# A minibinder against an archaeal HxlR-type protein, variant by variant

We began with a helical minibinder of 64 residues, modelled with its second helix lying across an archaeal HTH hxlR-type domain-containing protein. The structures were computed rather than measured, and every statement about binding was a prediction drawn from a modelled interface.

The target: MVSERNNKKNYQCPVEATLDVIGGKWKPLILWQLRGEKLRFSGLRQNMQGISPKMLTKQLRELEADGLVFREVYPEIPPRVEYSLTEFGKTVIPVLEALCEWGNGYLGRECILGKNEGAKTSERLSQ

The starting binder: PSALIKALIRVNVNNPEWSDEEVYDLIYYVIAERAPEFDAETEKLVERVYQIIMKRRKEKAAQQ

This is the structural model for those sequences.
């Protein structure tokens, strides 16, 4: 019988579980794009330079199966499909914010977390 | 199947006001719904159908 051992992992470090769910280059970026908005497949592709349709589909299906992303089909003509975070998926946002903060520190940039009115530039202040 | 692809082509060509993104997303949706494994062949089909449609939309626009 294969199912029980293959369906569960025995994690020694909780970070391993985190990486199994949101790890890799693309999943955190997808989740980050969906914070506070819904996007179509083409919208996600345009925001994620270099991802193939095959890879994006794979990532989205995994996020959906893990309960982090919700796929909604609007029955209009043409049908419109949008992706968003589930309530569970939203609980990952603080983790992504920590990644963003660390990444901006690494890059020498300011990270404006979660409550961002936009970027801190003189151009935005003049508007 | 072939009938579904022909219908996709017809509907997208007959609705020139739809954006390129709306055309692509419709093709993707219809094909992906029928592909439990979205493999390289499925990706090629989406791209092939998209290119056919975009070519025909361009040709139809040029006939004005």
């Amino acid at each position: 019988m294969v199912s029980e051992r293959n369906n569960k992992k025995n994690y020694q470090c909780p970070v391993e579980a985190t990486l199994d769910v949101i790890g890799g280059k693309w999943k955190p970026l997808i989740l980050w794009q969906l914070r506070g908005e819904k996007l179509r497949f083409s919208g996600l592709r345009q925001n994620m330079q270099g991802i193939s349709p095959k890879m994006l589909t794979k990532q989205l299906r995994e996020l959906e199966a893990d309960g982090l992303v919700f796929r909604e089909v609007y029955p209009e003509i043409p049908p419109r499909v949008e992706y968003s975070l589930t309530e569970f998926g939203k609980t990952v946002i603080p983790v992504l914010e920590a990644l963003c903060e660390w990444g901006n520190g690494y890059l020498g940039r300011e990270c404006i977390l979660g409550k961002n009115e936009g970027a801190k530039t003189s151009e935005r202040l003049s508007q | 199947p072939s009938a579904l692809i022909k219908a996709l082509i017809r509907v997208n060509v007959n609705n020139p006001e739809w954006s390129d993104e709306e055309v692509y997303d419709l093709i993707y949706y219809v094909i992906a719904e029928r592909a439990p494994e979205f493999d390289a062949e499925t990706e090629k089909l989406v791209e092939r159908v998209y290119q056919i449609i975009m070519k025909r939309r361009k040709e139809k626009a040029a006939q004005q």

Along the binder's second helix, D25 met target R40 and S42, Y24 and Y28 leaned on target F41, and Y29 and E33 reached the target's strands. Binder W18 and L26 rested on target P78. Beyond that helix, the binder's backbone engaged target R61, while its F38 and E43 lay against target P53 and K54.

Each variant was built on, and compared with, the best design so far, which I'll call the template.

## D to N at position 25

Binder D25 sat against target R40 and S42, forming a salt bridge to the arginine and hydrogen bonds to the serine's side chain and backbone. With asparagine there, the variant was predicted to bind far less strongly than the template. No reliable pose emerged. Since asparagine keeps the size but drops the charge, the negative charge probably mattered.

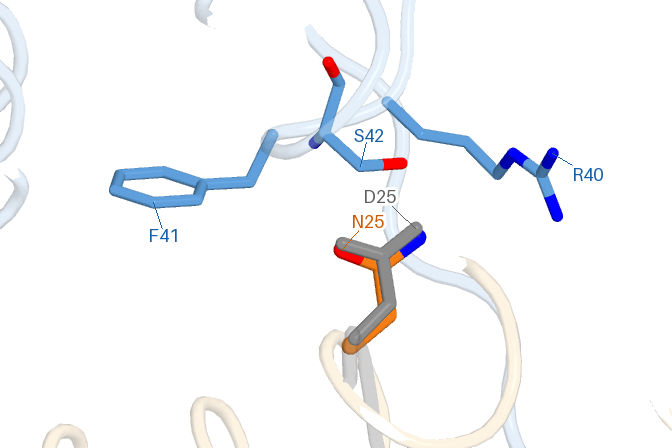
D to N at position 25, overlaid on the template's pose, with the old side chain gray, the new one orange, and target R40, F41 and S42 blue. Only one of the repeated predictions is pictured each time, with dashes for its possible hydrogen bonds; the discussion ignores those that don't recur across predictions.

## F to P at position 38

Binder F38, in the loop before the third helix, lay against target P53, K54 and T57. We assessed proline in its place, and the modelled binder underperformed the template by a wide margin. Its placement was uncertain. Proline removes the aromatic ring and constrains the backbone, and either could have hurt.

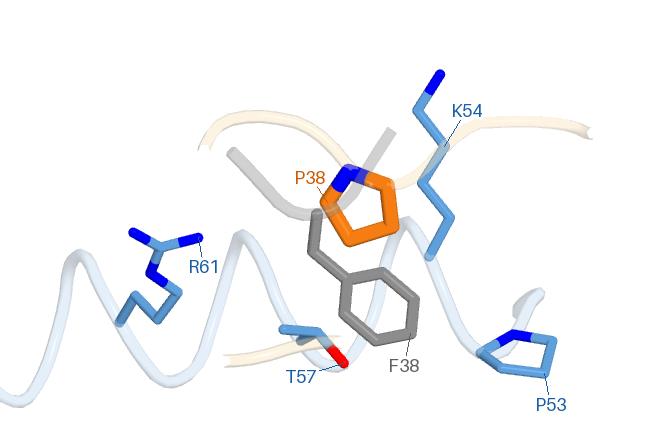
F to P at position 38, with target P53, K54, T57 and R61.

## P to E at position 36

In the same loop, binder P36 hydrogen-bonded through its backbone to target R61. The binder carrying glutamate here fell far short of the template in predicted binding, and had no dependable pose. An acid near an arginine might sound attractive, but proline's rigidity may have held the loop in a useful shape.

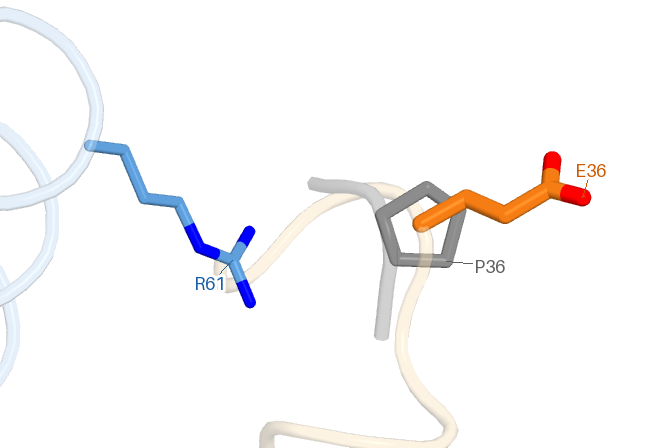
P to E at position 36, overlaid on the template's pose, with target R61.

## P to T at position 36

Next, threonine replaced that proline, whose backbone met target R61. According to the prediction, this made the binder worse at holding the target. The backbone hydrogen bond survived, and binder W18 gained contact with target I77, so the contacts did not explain the loss. A looser loop was again plausible.

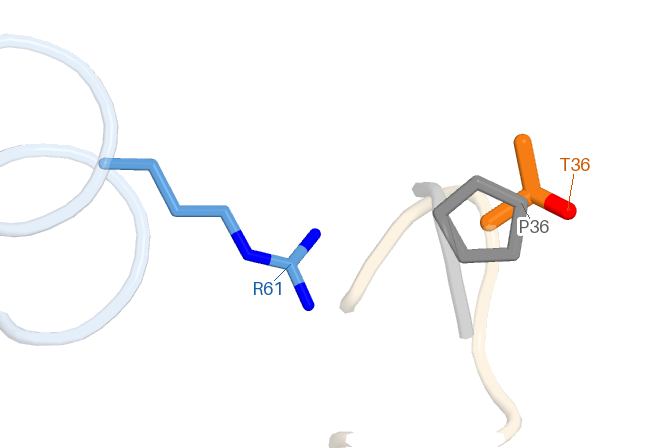
P to T at position 36, with target R61.

## F to N at position 38

Here asparagine replaced the binder ring that covered target P53, K54 and T57. Were it adopted, the target would be expected to be held much more weakly. The variant could not be placed with confidence. With proline also faring badly, the simplest reading was that this patch needed a large nonpolar partner.

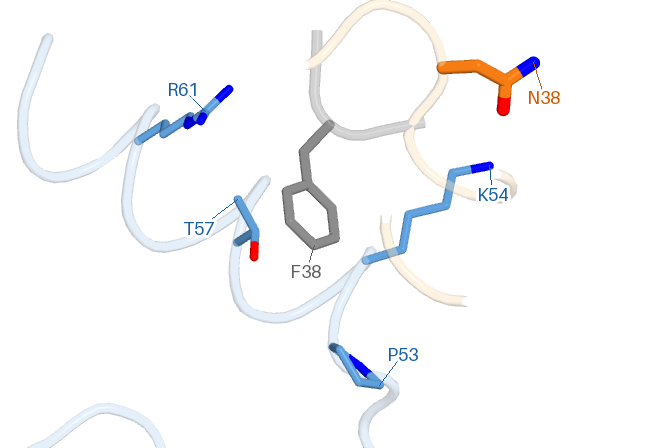
F to N at position 38, overlaid on the template's pose, with target P53, K54, T57 and R61.

## W to V at position 18

Binder W18 reached from a loop to rest on target P78. When the valine variant was assessed, its computed binding was far weaker than the template's, and no trustworthy pose resulted. Aromatic faces stack well on proline rings, and valine was probably too short to stand in.

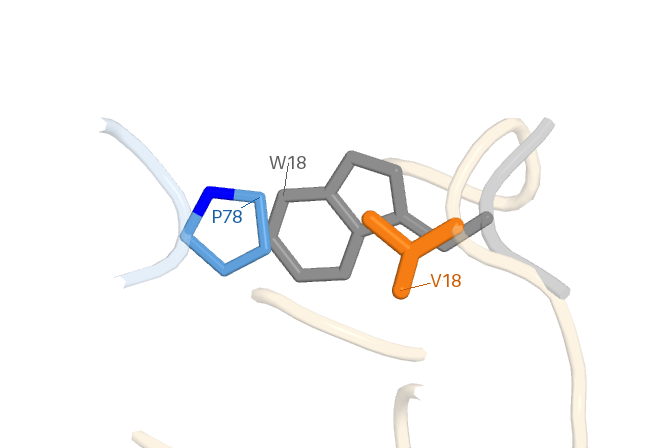
W to V at position 18, overlaid on the template's pose, with target P78.

## Y to M at position 28

Binder Y28, in the second helix, pressed against target F41 and T57 and hydrogen-bonded to T57. With methionine, the binder greatly underperformed the template in the prediction. M28 kept F41 but lost T57, and a new salt bridge from binder E22 to target R40 did not compensate. Tyrosine apparently suited this spot by offering both a ring and a hydroxyl.

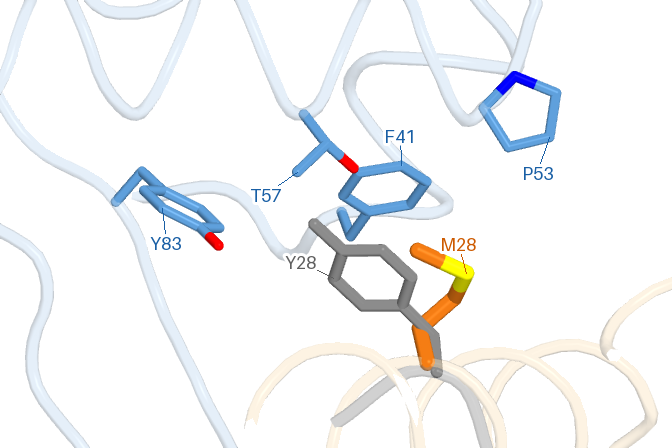
Y to M at position 28, with target F41, P53, T57 and Y83.

## E to W at position 22

Binder E22, early in the second helix, only grazed target R40. Carrying tryptophan there, the binder was predicted to trail the template badly. Its pose was unresolved, so contacts offered no explanation. The ring may have crowded the interface, or the lost charge may have been useful near R40.

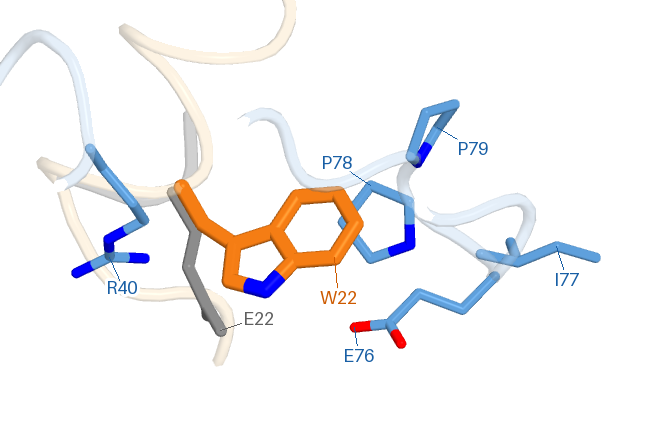
E to W at position 22, overlaid on the template's pose, with target R40, E76, I77, P78 and P79.

## Y to R at position 24 and F to Y at position 38

Binder Y24 leaned on target F41 and hydrogen-bonded to target R45, while binder F38 covered target P53, K54 and T57. By the prediction, arginine at 24 with tyrosine at 38 made the binder much worse at holding the target. No convincing pose remained. Arginine might have been repelled by R45, or the added hydroxyl might have fitted poorly, but neither substitution was tested alone.

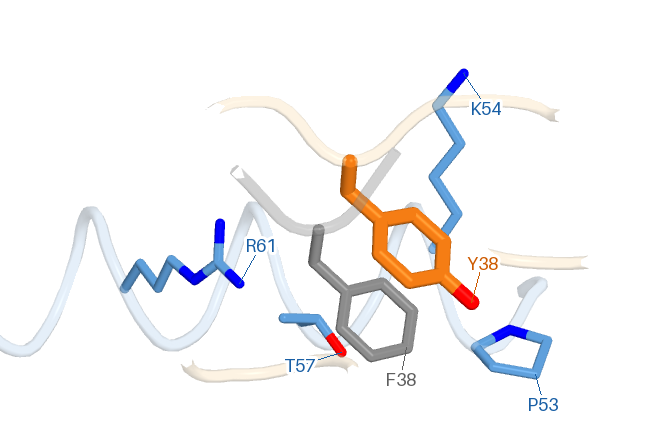
F to Y at position 38, with target P53, K54, T57 and R61.

## A to D at position 40

Binder A40, in the third helix, just brushed target K54. With aspartate adopted, the target was expected to be held more tightly, and this variant became the template. D40 formed a salt bridge with K54. The gain likely came from giving that lysine an opposite charge where alanine had offered little.

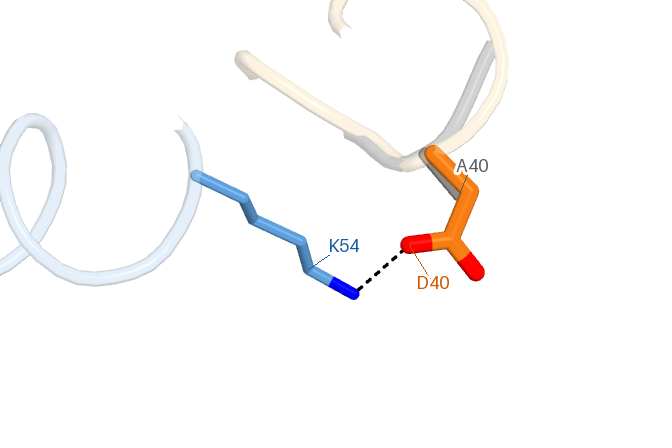
A to D at position 40, with target K54.

## W to M at position 18 and F to T at position 38

Binder W18 rested on target P78, and binder F38 on target P53, K54 and T57. With methionine and threonine in their respective places, the variant was modelled as binding far less strongly than the template. It found no reliable placement. That fitted the earlier losses on removing either ring, though the two effects could not be separated here.

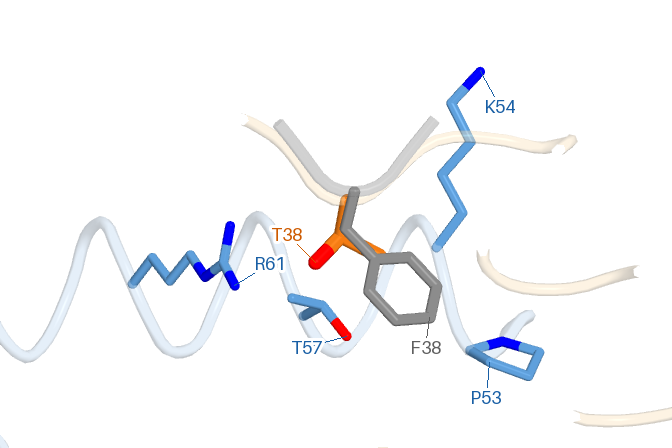
F to T at position 38, overlaid on the template's pose, with target P53, K54, T57 and R61.

## Y to L at position 24 and Y to E at position 29

Binder Y24 engaged target F41 and R45, and binder Y29 lay across target V73, P79 and V81. We assessed leucine at 24 with glutamate at 29, and the binder was predicted to underperform the template severely. The pose was uncertain. A charge against valines and proline would plausibly be costly, but losing the ring and hydroxyl at 24 could have mattered as much.

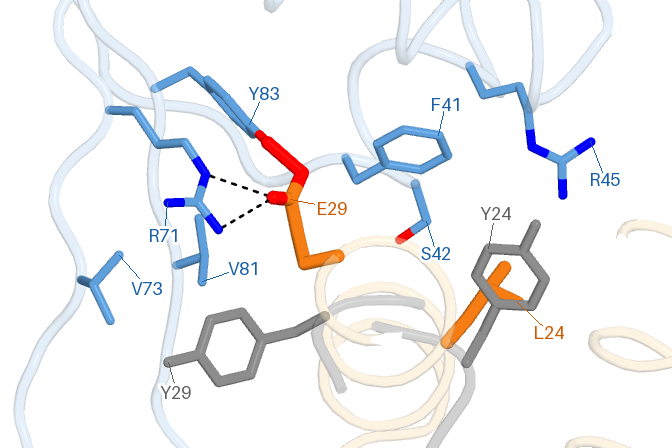
Y to L at position 24 and Y to E at position 29, with target F41, S42, R45, R71, V73, V81 and Y83.

## L to F at position 26

Binder L26, in the second helix, sat against target P78. The binder carrying phenylalanine outperformed the template in predicted binding, so F26 was carried forward alongside D40. The ring kept P78 and also reached target P79. Its broader face probably covered these adjacent prolines better than leucine could.

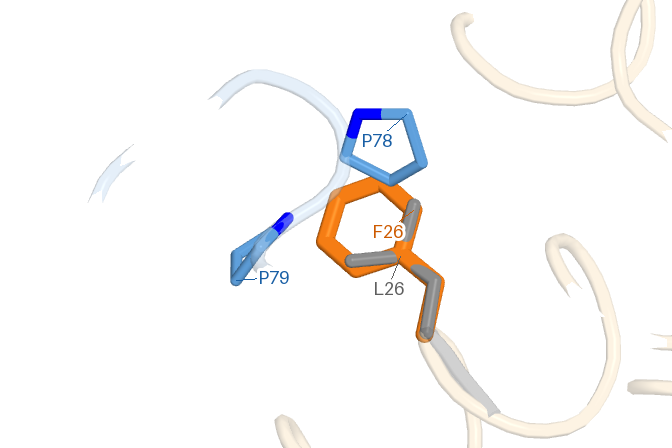
L to F at position 26, with target P78 and P79.

## E to S at position 21 and V to L at position 46

Binder E21, in the second helix, touched target S42 and hydrogen-bonded to target Q46, while binder V46, in the third, had no lasting contact. According to the prediction, serine at 21 with leucine at 46 made the binder better at holding the target, and both entered the template.

S21 lost the hydrogen bond and only skimmed S42, while L46 reached target P53. Binder E43 also regained a hydrogen bond to the backbone of target K54, seen in the starting design. Leucine's longer reach was a tempting explanation, but neither substitution could be credited alone.

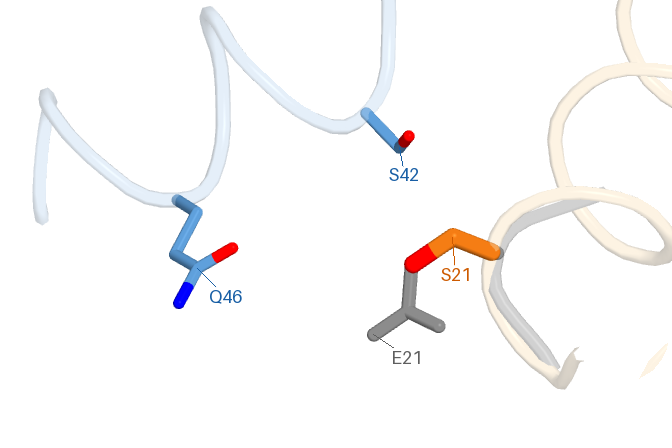
E to S at position 21, with target S42 and Q46.

## P to E at position 36, on the updated template

Glutamate again replaced binder P36, whose backbone bonded to target R61. Were this adopted, the predicted hold would be weaker, though the drop was smaller than before. E36 scarcely reached R61, and binder A35 lost its own backbone hydrogen bond to that arginine. This supported the idea that proline shaped the surrounding loop.

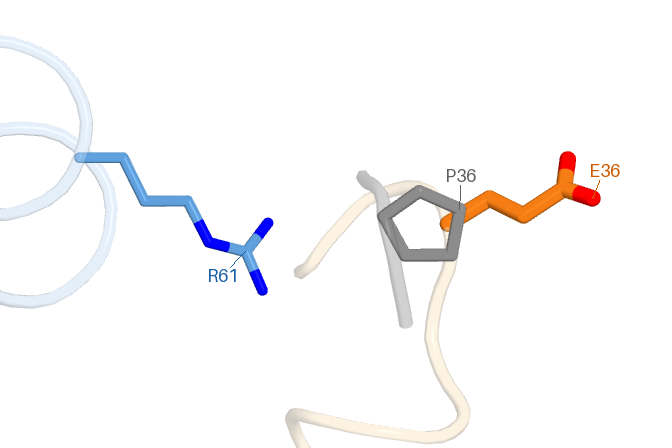
P to E at position 36, with target R61.

## S to T at position 21

Binder S21 made only glancing contact with target S42. The threonine variant was predicted to bind about as strongly as the template, which kept its serine. T21 lightly brushed target S42 and Q46, so its extra methyl group apparently found little to do.

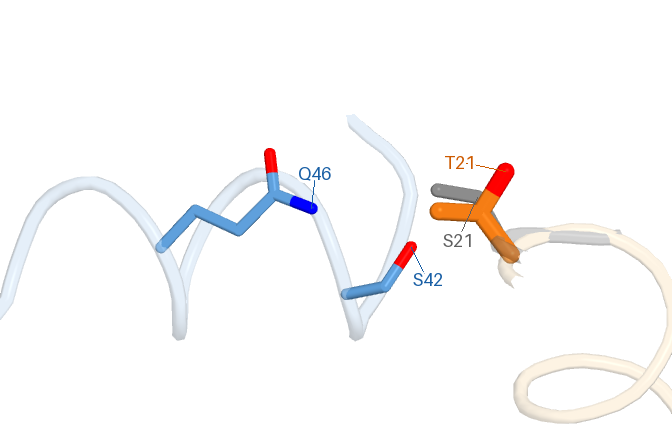
S to T at position 21, with target S42 and Q46.

## A to H at position 32

Binder A32, late in the second helix, offered a backbone hydrogen bond to target R61. Assessed with histidine, the modelled binder performed much like the template, and alanine stayed. H32 kept the backbone bond, lay against R61 and added a side-chain hydrogen bond to it. These contacts did not explain the tie, although the cost of shedding water from polar groups may have offset them.

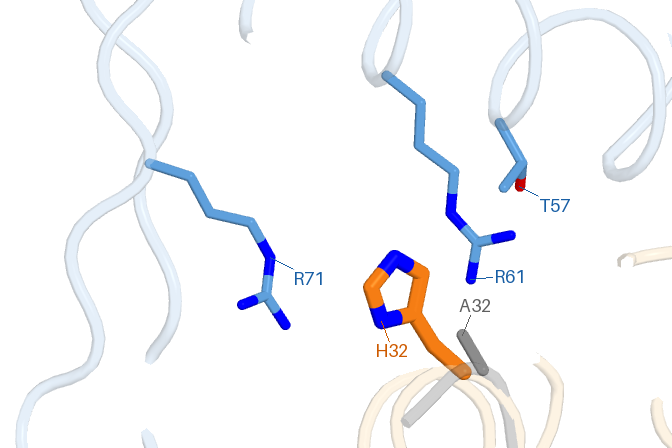
A to H at position 32, with target T57, R61 and R71.

## The resulting design

The best design overall combined E to S at position 21, L to F at position 26, A to D at position 40 and V to L at position 46. It was predicted to bind far better than the start, with a confidently modelled interface.

Its sequence: PSALIKALIRVNVNNPEWSDSEVYDFIYYVIAERAPEFDDETEKLLERVYQIIMKRRKEKAAQQ

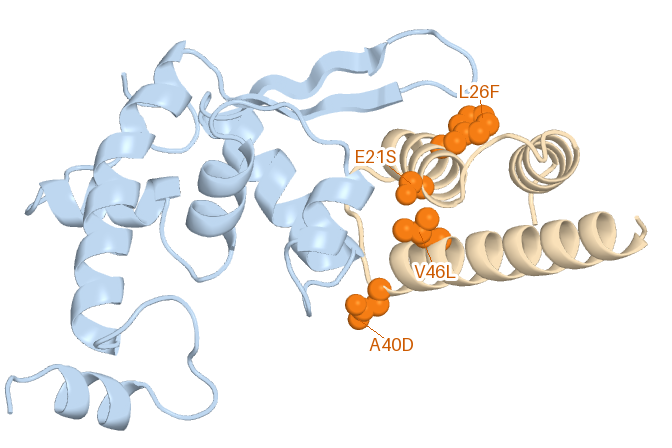
The whole final complex, with the target pale blue, the binder pale orange, and side chains that differ from the start as orange spheres.

## What this target wanted from a binder

Above all, the predictions favored aromatic rings on the target's nonpolar patches. Binder W18 and F26 covered the target loop from I77 to P79, and binder Y28 spanned target F41 and T57. Binder F38 lay on target P53, K54 and T57, with binder E43 alongside. Binder Y24 on target F41, and Y29 on target V73, P79 and V81, fitted the same picture, although they were changed only in paired substitutions.

They also favored aspartate at binder position 25, hydrogen-bonded to target S42 beside R40, and at position 40, paired with target K54. The salt bridge from binder E33 to target R71 was present but untested. Target R61 was well served by the binder's backbone, with proline preferred at 36 and no clear gain from histidine at 32. Serine at 21 and leucine at 46 were favored together, with threonine about as good at 21.

The changes to avoid, by these predictions, were trading interface rings for smaller or more flexible side chains, neutralizing binder D25, putting tryptophan at 22, and replacing the proline at 36 that seemed to present the binder's backbone to the target.